Our target is a nuclear pore complex subunit from an unclassified member of the Bacteroidota, or possibly one domain of it.

Target sequence: MDVLNLKGTDDTPTIVLNAEEKVFNISGRSLPEDAASFYNPVLTWLDDFATTQSGVAMKFEVKLEYFNTASSKLLLDIFSKLESINSNNGNSVNLEWYYEDDDEDMMEAGEEYSELVELNFTLKQY

Starting sequence of our 80-residue minibinder: SEERLSPEEKEELLERFRRLAEETDRLFDDEEASDEEKRRFLRKHRRFLRRVLRHLVKTNPEARRLFIEKIMFPKTEVMR

Computed backbone of the complex, before any changes:
């Protein structure tokens, strides 16, 4: 599989999706002008992963300092793709949701996503 | 493990949730730059909304749709 490696900016997260090295990470700030266009490569990559990979124990890390409402919708789409991966081809997904010590909004967002999708969410304070 | 609700209690919870979702929609329908105000309003209802998440969202398609569309994602887009 090809590697997806997007360098973050002040307004867009760093994204690394590497099946060979088993690195699956979204980090930084998510305020894209067009969230659907920004995240579409991620959704496509996950679709390709779901059809080509088997027996992978995926640790998917999300460490966002902030994300806007449009990104919230795309994150739910991403997590729905991960549900499919978790259910097929002997793959498994553990989603690690990071939140800062005093960021109640980020912690609550992680709890909400964990109830909306059938994935193993681990909430990690940093 | 969580406390279980009867079918009647779940229906009452759903009815209350419908009303909160409609009220949220009416109060914040025209305020594009007010995403933080909407979130602050909804935080006042966080315990109730957690009950909706725990008891309805996984098994009730209407509750799931309303939660996603009205609670998590405001009707009006946030400013970029």
């Amino acid at each position: 599989m090809d590697v997806l490696n997007l360098k973050g900016t002040d307004d867009t997260p760093t994204i690394v999706l590497n099946a060979e090295e088993k690195v699956f990470n979204i980090s930084g700030r998510s305020l894209p002008e067009d969230a659907a266009s920004f995240y579409n490569p991620v959704l496509t990559w996950l679709d390709d992963f779901a059809t080509t990979q088997s027996g992978v124990a995926m640790k998917f890390e999300v460490k966002l300092e902030y994300f806007n409402t449009a990104s919230s919708k795309l994150l739910l789409d991403i997590f729905s793709k991960l549900e499919s991966i978790n259910s097929n081809n002997g793959n498994s997904v553990n989603l690690e949701w990071y939140y800062e010590d005093d960021d109640e909004d980020m912690m609550e967002a992680g709890e909400e996503y964990s109830e909306l999708v059938e994935l193993n969410f681990t909430l990690k304070q940093y | 493990s969580e406390e279980r609700l009867s079918p009647e209690e779940k229906e009452e919870l759903l009815e209350r949730f419908r009303r909160l979702a409609e009220e949220t929609d009416r109060l914040f329908d025209d305020e594009e730059a007010s995403d933080e105000e909407k979130r602050r309003f909804l935080r006042k209802h966080r315990r109730f909304l957690r009950r909706v998440l725990r008891h309805l969202v996984k098994t009730n398609p209407e509750a799931r749709r309303l939660f996603i569309e009205k609670i998590m994602f405001p009707k009006t887009e946030v400013m970029r």

The site is largely helical. The target presents an acidic stretch, including Glu104, Asp105, Glu108, Glu111, Glu112 and Glu115, interspersed with Ala109, Tyr113 and Leu116. Alongside lie its Thr69, Ser72, Lys73 and Leu76, and a loop carrying Tyr66 and Phe67.

Every structure and outcome we discuss is computed rather than measured. Each design is compared with the best so far, which we call the parent sequence.

## Design 1: R64Y

We begin with R64Y in the binder's third helix, and predicted affinity decreases. A positive charge gives way to an aromatic ring, but neither this design nor the starting one can be placed reliably on the target, so contacts offer no explanation.

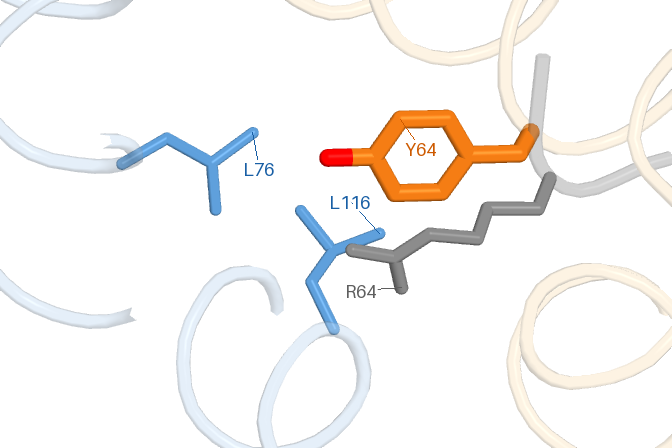
R64Y is shown with the old side chain in gray, the new one in orange, and target residues Leu76 and Leu116 in blue. Dashes in these pictures mark polar contacts in a single prediction; some don't hold up in repeat predictions, and the text doesn't count them.

## Design 2: R80Y

The same exchange at the binder's last residue, R80Y, leaves predicted affinity about the same. The binding arrangement remains uncertain, and we keep the starting sequence.

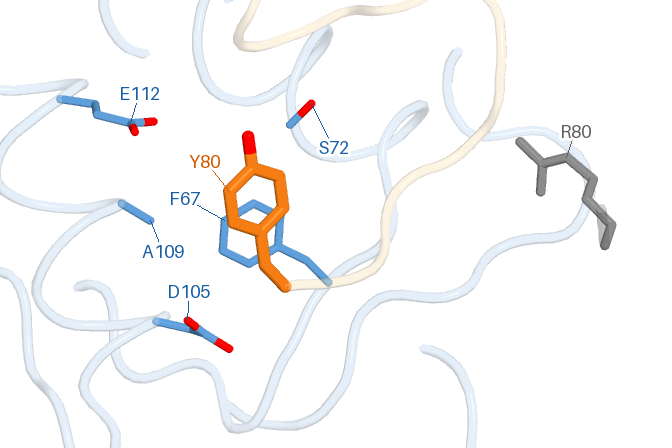
R80Y appears near target Phe67, Asp105 and Ala109, with the old binder overlaid on the new pose.

## Design 3: L53K, F73E, R80W

With L53K in the second helix, F73E in the third and R80W in the tail, predicted affinity is lower. Two hydrophobic side chains become charged, which may remove useful packing surface, but we have no dependable pose and cannot separate the mutations.

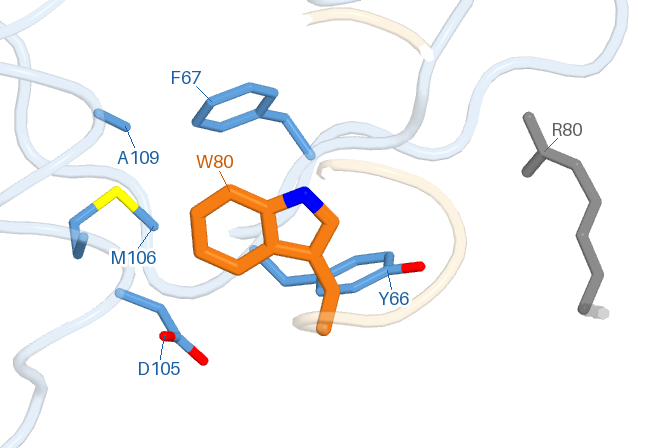
R80W is shown near target Tyr66, Phe67 and Met106, with the old binder overlaid on the new pose.

## Design 4: R64I

Next comes R64I, and predicted affinity decreases. A branched hydrophobic side chain, like the aromatic one, fares worse than arginine here, though without a settled pose the reason is unclear.

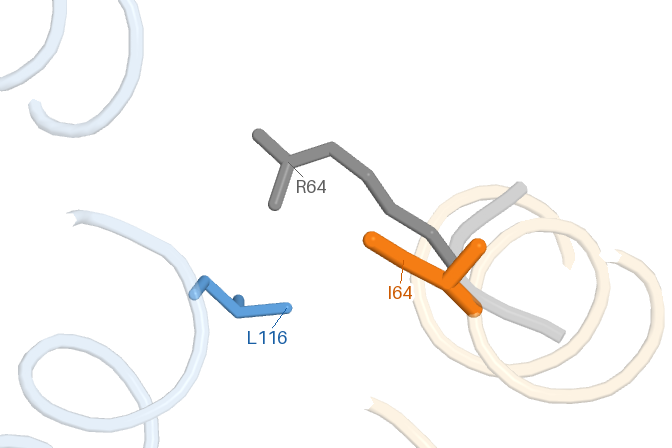
R64I is shown beside target Leu116.

## Design 5: D35G, F73W

Pairing D35G with F73W brings no real change in predicted affinity. The second helix loses an acid and the third gains a larger ring, yet the binder's placement stays unresolved. The starting design remains the parent sequence.

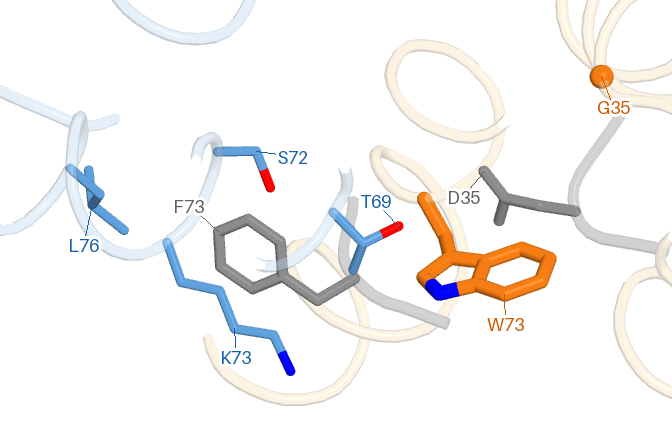
F73W and D35G are shown with target Thr69, Ser72, Lys73 and Leu76.

## Design 6: L42F, F67Y

Now we combine L42F in the second helix with F67Y in the third, and the modelled interface improves greatly. For the first time, the binder has a well-defined position. Its Tyr67 lies against target Glu112 and hydrogen bonds to it, while its Phe42 makes no consistent contact with the target.

Tyrosine adds a hydroxyl that can donate a hydrogen bond to a carboxylate, so it is a plausible source of the gain. However, Phe42 could also help through the binder's fold. Both mutations enter the parent sequence.

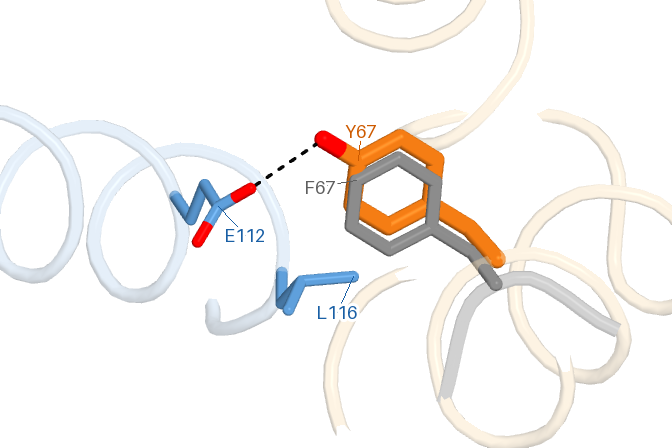
F67Y is shown with target Glu112 and Leu116.

## Design 7: L53M, M72F, T76E

With L53M, M72F and T76E, predicted affinity is far lower. Binder Met53 keeps leucine's contacts with target Glu112 and Glu115. In the third helix, Phe72 retains methionine's packing against target Tyr113 and Leu116 and adds Glu112.

Binder Thr76, however, rests against target Asn68 and Thr69, whereas its glutamate replacement sits near target Glu112. Charge repulsion is a likely culprit, although it is not tested alone. Elsewhere, binder Arg80 gains contact with target Phe67, but Arg50 loses its salt bridge to target Glu108, and Val57 and Arg64 lose their interactions with target Leu116.

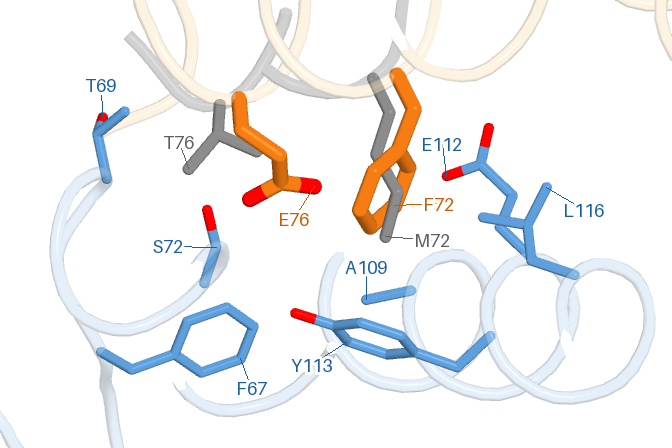
T76E and M72F are shown with target Thr69, Glu112, Tyr113 and Leu116.

## Design 8: M72I, E77W

The modelled interface deteriorates when we introduce M72I and E77W in the third helix. Binder Ile72 touches target Glu112 and Leu116 but misses Tyr113, perhaps because it is shorter than methionine. Binder Glu77 packs against target Thr69 and makes a backbone hydrogen bond to it, whereas tryptophan only grazes it.

Either loss could matter. New contacts, including a hydrogen bond from binder Thr76 to target Thr69, apparently do not compensate.

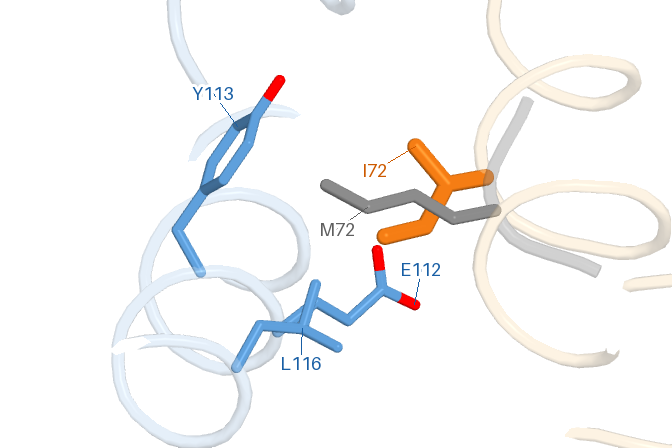
M72I is shown with target Glu112, Tyr113 and Leu116.

## Design 9: R80M

Back in the tail, R80M leaves predicted affinity essentially unchanged. Arginine forms a salt bridge with target Asp103 and leans on Asp105. Methionine instead makes a backbone hydrogen bond to target Tyr66 and nestles against Phe67, Asp105 and Met106. This looks like an even trade, and we keep arginine.

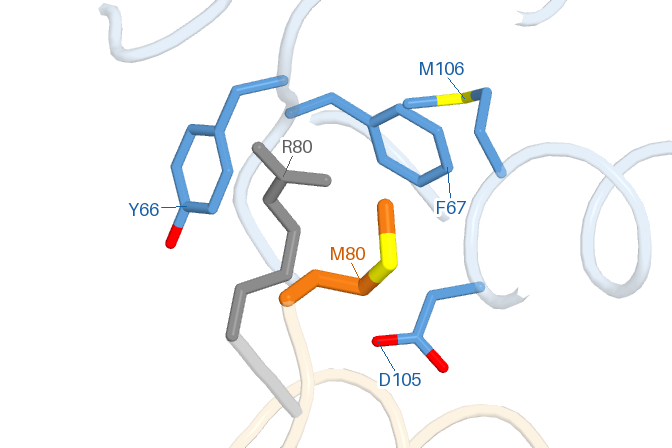
R80M appears with target Tyr66, Phe67, Asp105 and Met106, with the old binder overlaid on the new pose.

## Design 10: F17L

In the first helix we make F17L, and predicted affinity increases. Neither side chain has lasting contact with the target, so the effect is presumably indirect, with the smaller leucine perhaps letting the helices settle differently.

Binder Lys58 gains a hydrogen bond to the backbone of target Glu115, while Arg64 and Met79 gain packing against target Leu116 and Tyr66, respectively. Meanwhile, binder Arg50 loses its salt bridge to target Glu108, and Ile68 its contact with target Leu76. We carry F17L forward.

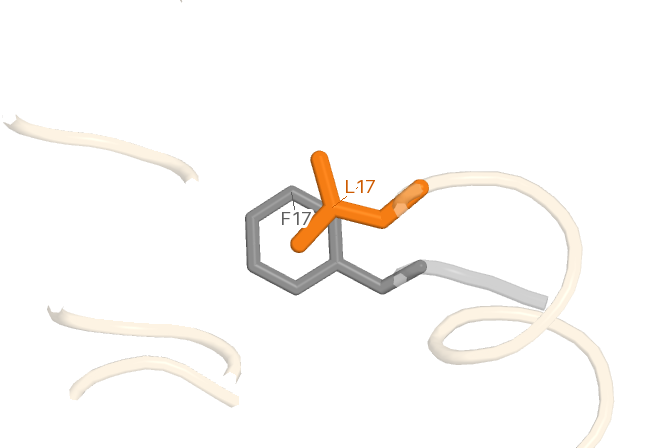
F17L is shown with no target residue near enough to draw.

## Design 11: H45N, M72F, F73Y

Predicted affinity is higher with H45N, M72F and F73Y together. Position 45, in the second helix, has no persistent target partner before or after. Binder Phe72 keeps methionine's contacts with target Glu112 and Tyr113 and exchanges Leu116 for Ala109, whose small side chain may leave room for a ring. Binder Tyr73 stays against target Ser72 and Lys73 but gives up Thr69. Binder Val57 and Arg64 also lose packing contacts.

All three mutations join the parent sequence, with no way to divide the credit. Notice that M72F also appears in Design 7, so a poor combination need not rule out each of its parts.

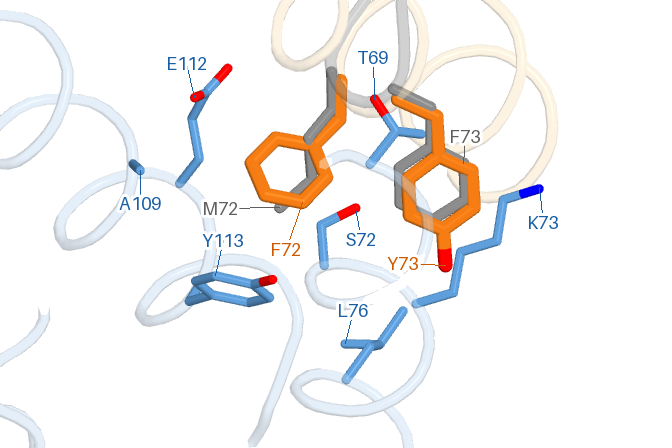
M72F and F73Y are shown with target Ser72, Lys73, Ala109, Glu112 and Tyr113.

## Design 12: R64K, F72W

We try R64K with F72W, and predicted affinity decreases. Lysine preserves arginine's hydrogen bond to the backbone of target Leu116. Tryptophan keeps phenylalanine's partners and also reaches target Phe67 and Leu116.

Yet binder Tyr67, Tyr73 and Met79 lose packing against target Glu112, Ser72 and Tyr66, respectively, even as binder Thr76 picks up Ser72. The bulkier ring may displace its neighbours, although lysine could share the blame.

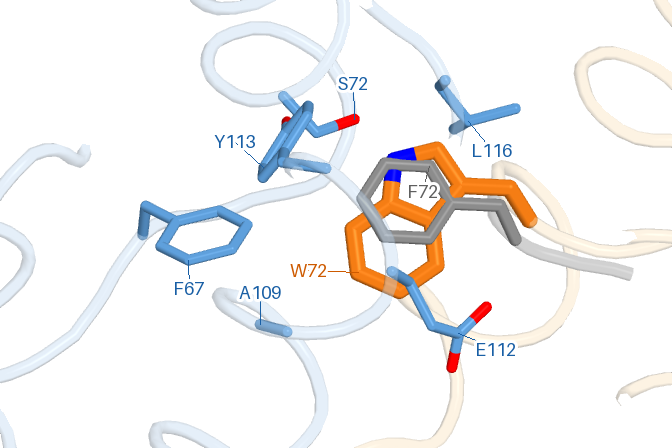
F72W is shown among target Phe67, Ala109, Glu112, Tyr113 and Leu116.

## Design 13: R50Y

After R50Y in the second helix, predicted affinity holds roughly steady. In the current parent sequence, Arg50 forms a salt bridge with target Glu111, whereas tyrosine finds no stable partner. That bridge seems dispensable, as is common when water competes for surface charges. The mutation is not retained.

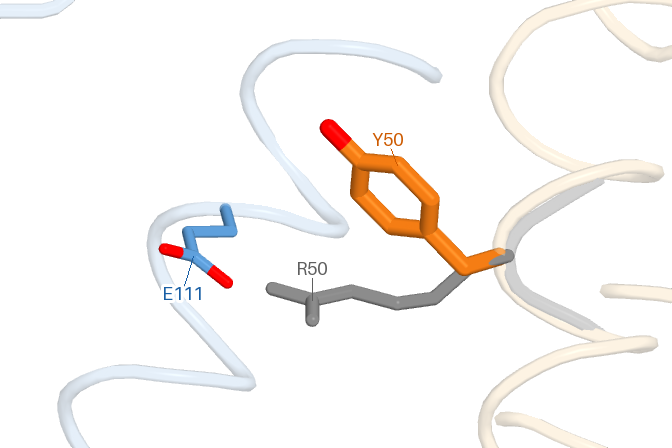
R50Y is shown with target Glu111.

## Design 14: L53E

One turn along that helix, L53E makes the modelled interface deteriorate. Leucine lies against target Glu112 and Glu115. Glutamate still touches Glu115 but brings a negative charge close to Glu112, and binder Tyr67 loses both its hydrogen bond and its packing there.

Binder Tyr67 and Phe72 now touch target Leu116, with Phe72 leaving Ala109. Repulsion plausibly disturbs this whole cluster.

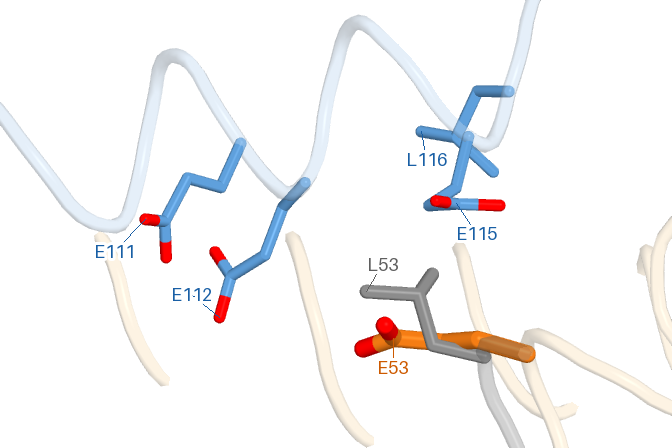
L53E is shown with target Glu111, Glu112, Glu115 and Leu116.

## Design 15: E77M

E77M makes little difference to predicted affinity. Both residues rest against target Thr69 and hydrogen bond to it through their backbone, which suggests that the charge matters little here. The parent sequence keeps glutamate.

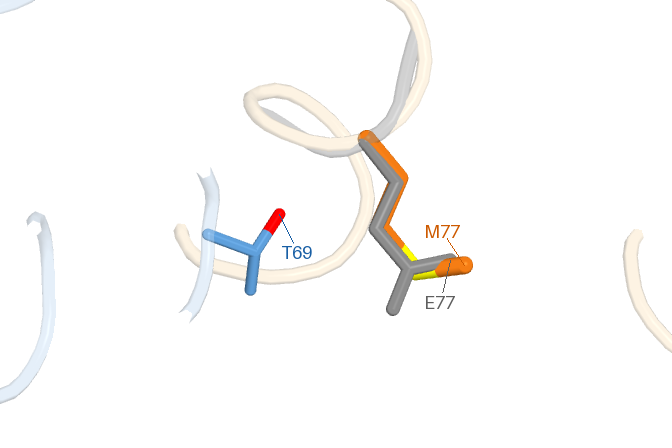
E77M is shown beside target Thr69.

## Design 16: R64N, F72Y, E77L

When R64N, F72Y and E77L enter the third helix together, predicted affinity decreases sharply. The binder can no longer be positioned with confidence.

In the parent sequence, Arg64 bonds to the backbone of target Leu116, Phe72 covers target Ala109, Glu112 and Tyr113, and Glu77 engages target Thr69. Asparagine may be too short, or tyrosine's hydroxyl costly to bury, but we have no reliable new contacts to check, and leucine may contribute too.

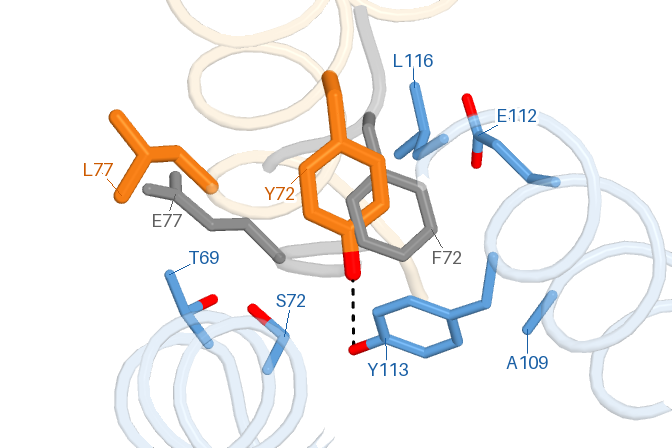
F72Y and E77L are shown with target Thr69, Ala109, Glu112 and Tyr113.

## Design 17: L53V

With L53V, predicted affinity is lower. Valine keeps contact with target Glu115 but no longer reaches Glu112. Binder Tyr67 also loses packing on Glu112, Phe72 trades target Ala109 for Leu116, and Arg50 loses its salt bridge to target Glu111. Since valine adds no charge, reach appears to matter at this position as well.

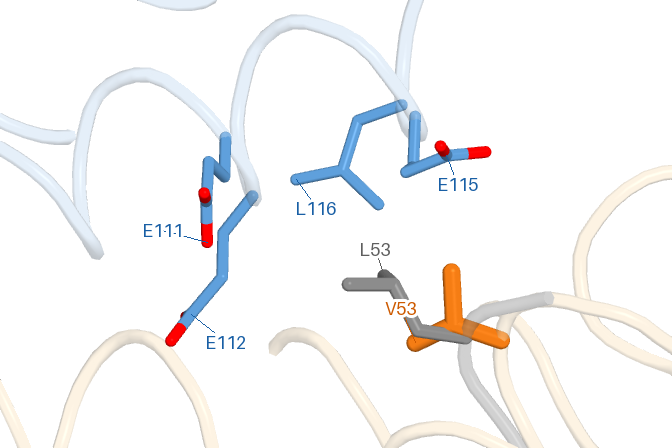
L53V is shown with target Glu111, Glu112, Glu115 and Leu116.

## What the predictions favor

The best overall is Design 11, carrying F17L, L42F, H45N, F67Y, M72F and F73Y. Its interface is confidently modelled, and its predicted affinity is far higher than at the start.

Final sequence: SEERLSPEEKEELLERLRRLAEETDRLFDDEEASDEEKRRFFRKNRRFLRRVLRHLVKTNPEARRLYIEKIFYPKTEVMR

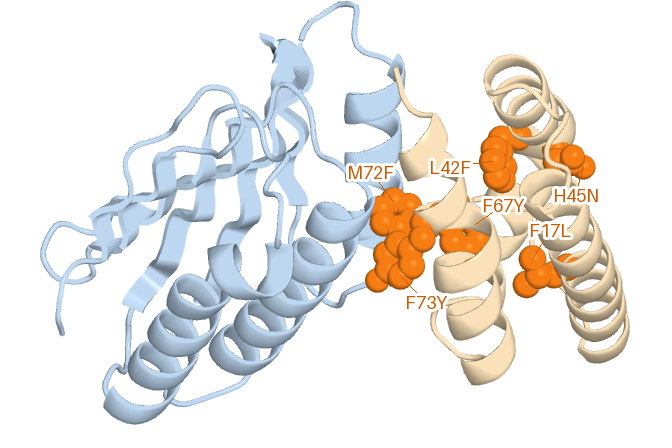
The final complex has the target in pale blue, the binder in pale orange, and side chains that differ from the start as orange spheres.

So what does this target want? Around its Glu112, the predictions favor uncharged binder side chains of suitable size: leucine at 53, a hydrogen-bonding tyrosine at 67, and phenylalanine at 72, which also meets target Ala109 and Tyr113. Binder Ile68 adds hydrophobic packing against target Leu76 and Leu116, and Tyr73 lies against target Ser72 and Lys73.

Positive binder residues complement the acidic stretch, with Arg46 pairing with target Glu104 and Glu108, Lys58 with Glu115, and Lys75 with Glu108 and Glu112. Binder Arg64 bonds to the target's backbone at Leu116, and every design replacing it has lower predicted affinity. Toward the tail, binder Thr76 and the backbone of residue 77 hold target Thr69, while Met79 meets the target's aromatic loop. Binder positions 50 and 80 seem more tolerant, and leucine at 17 helps from outside the interface.

The predictions argue against acids near target Glu112 and against shortening binder Leu53. More tentatively, because these mutations come only in combinations, they disfavor isoleucine, tryptophan or tyrosine at binder position 72, and tryptophan at 77.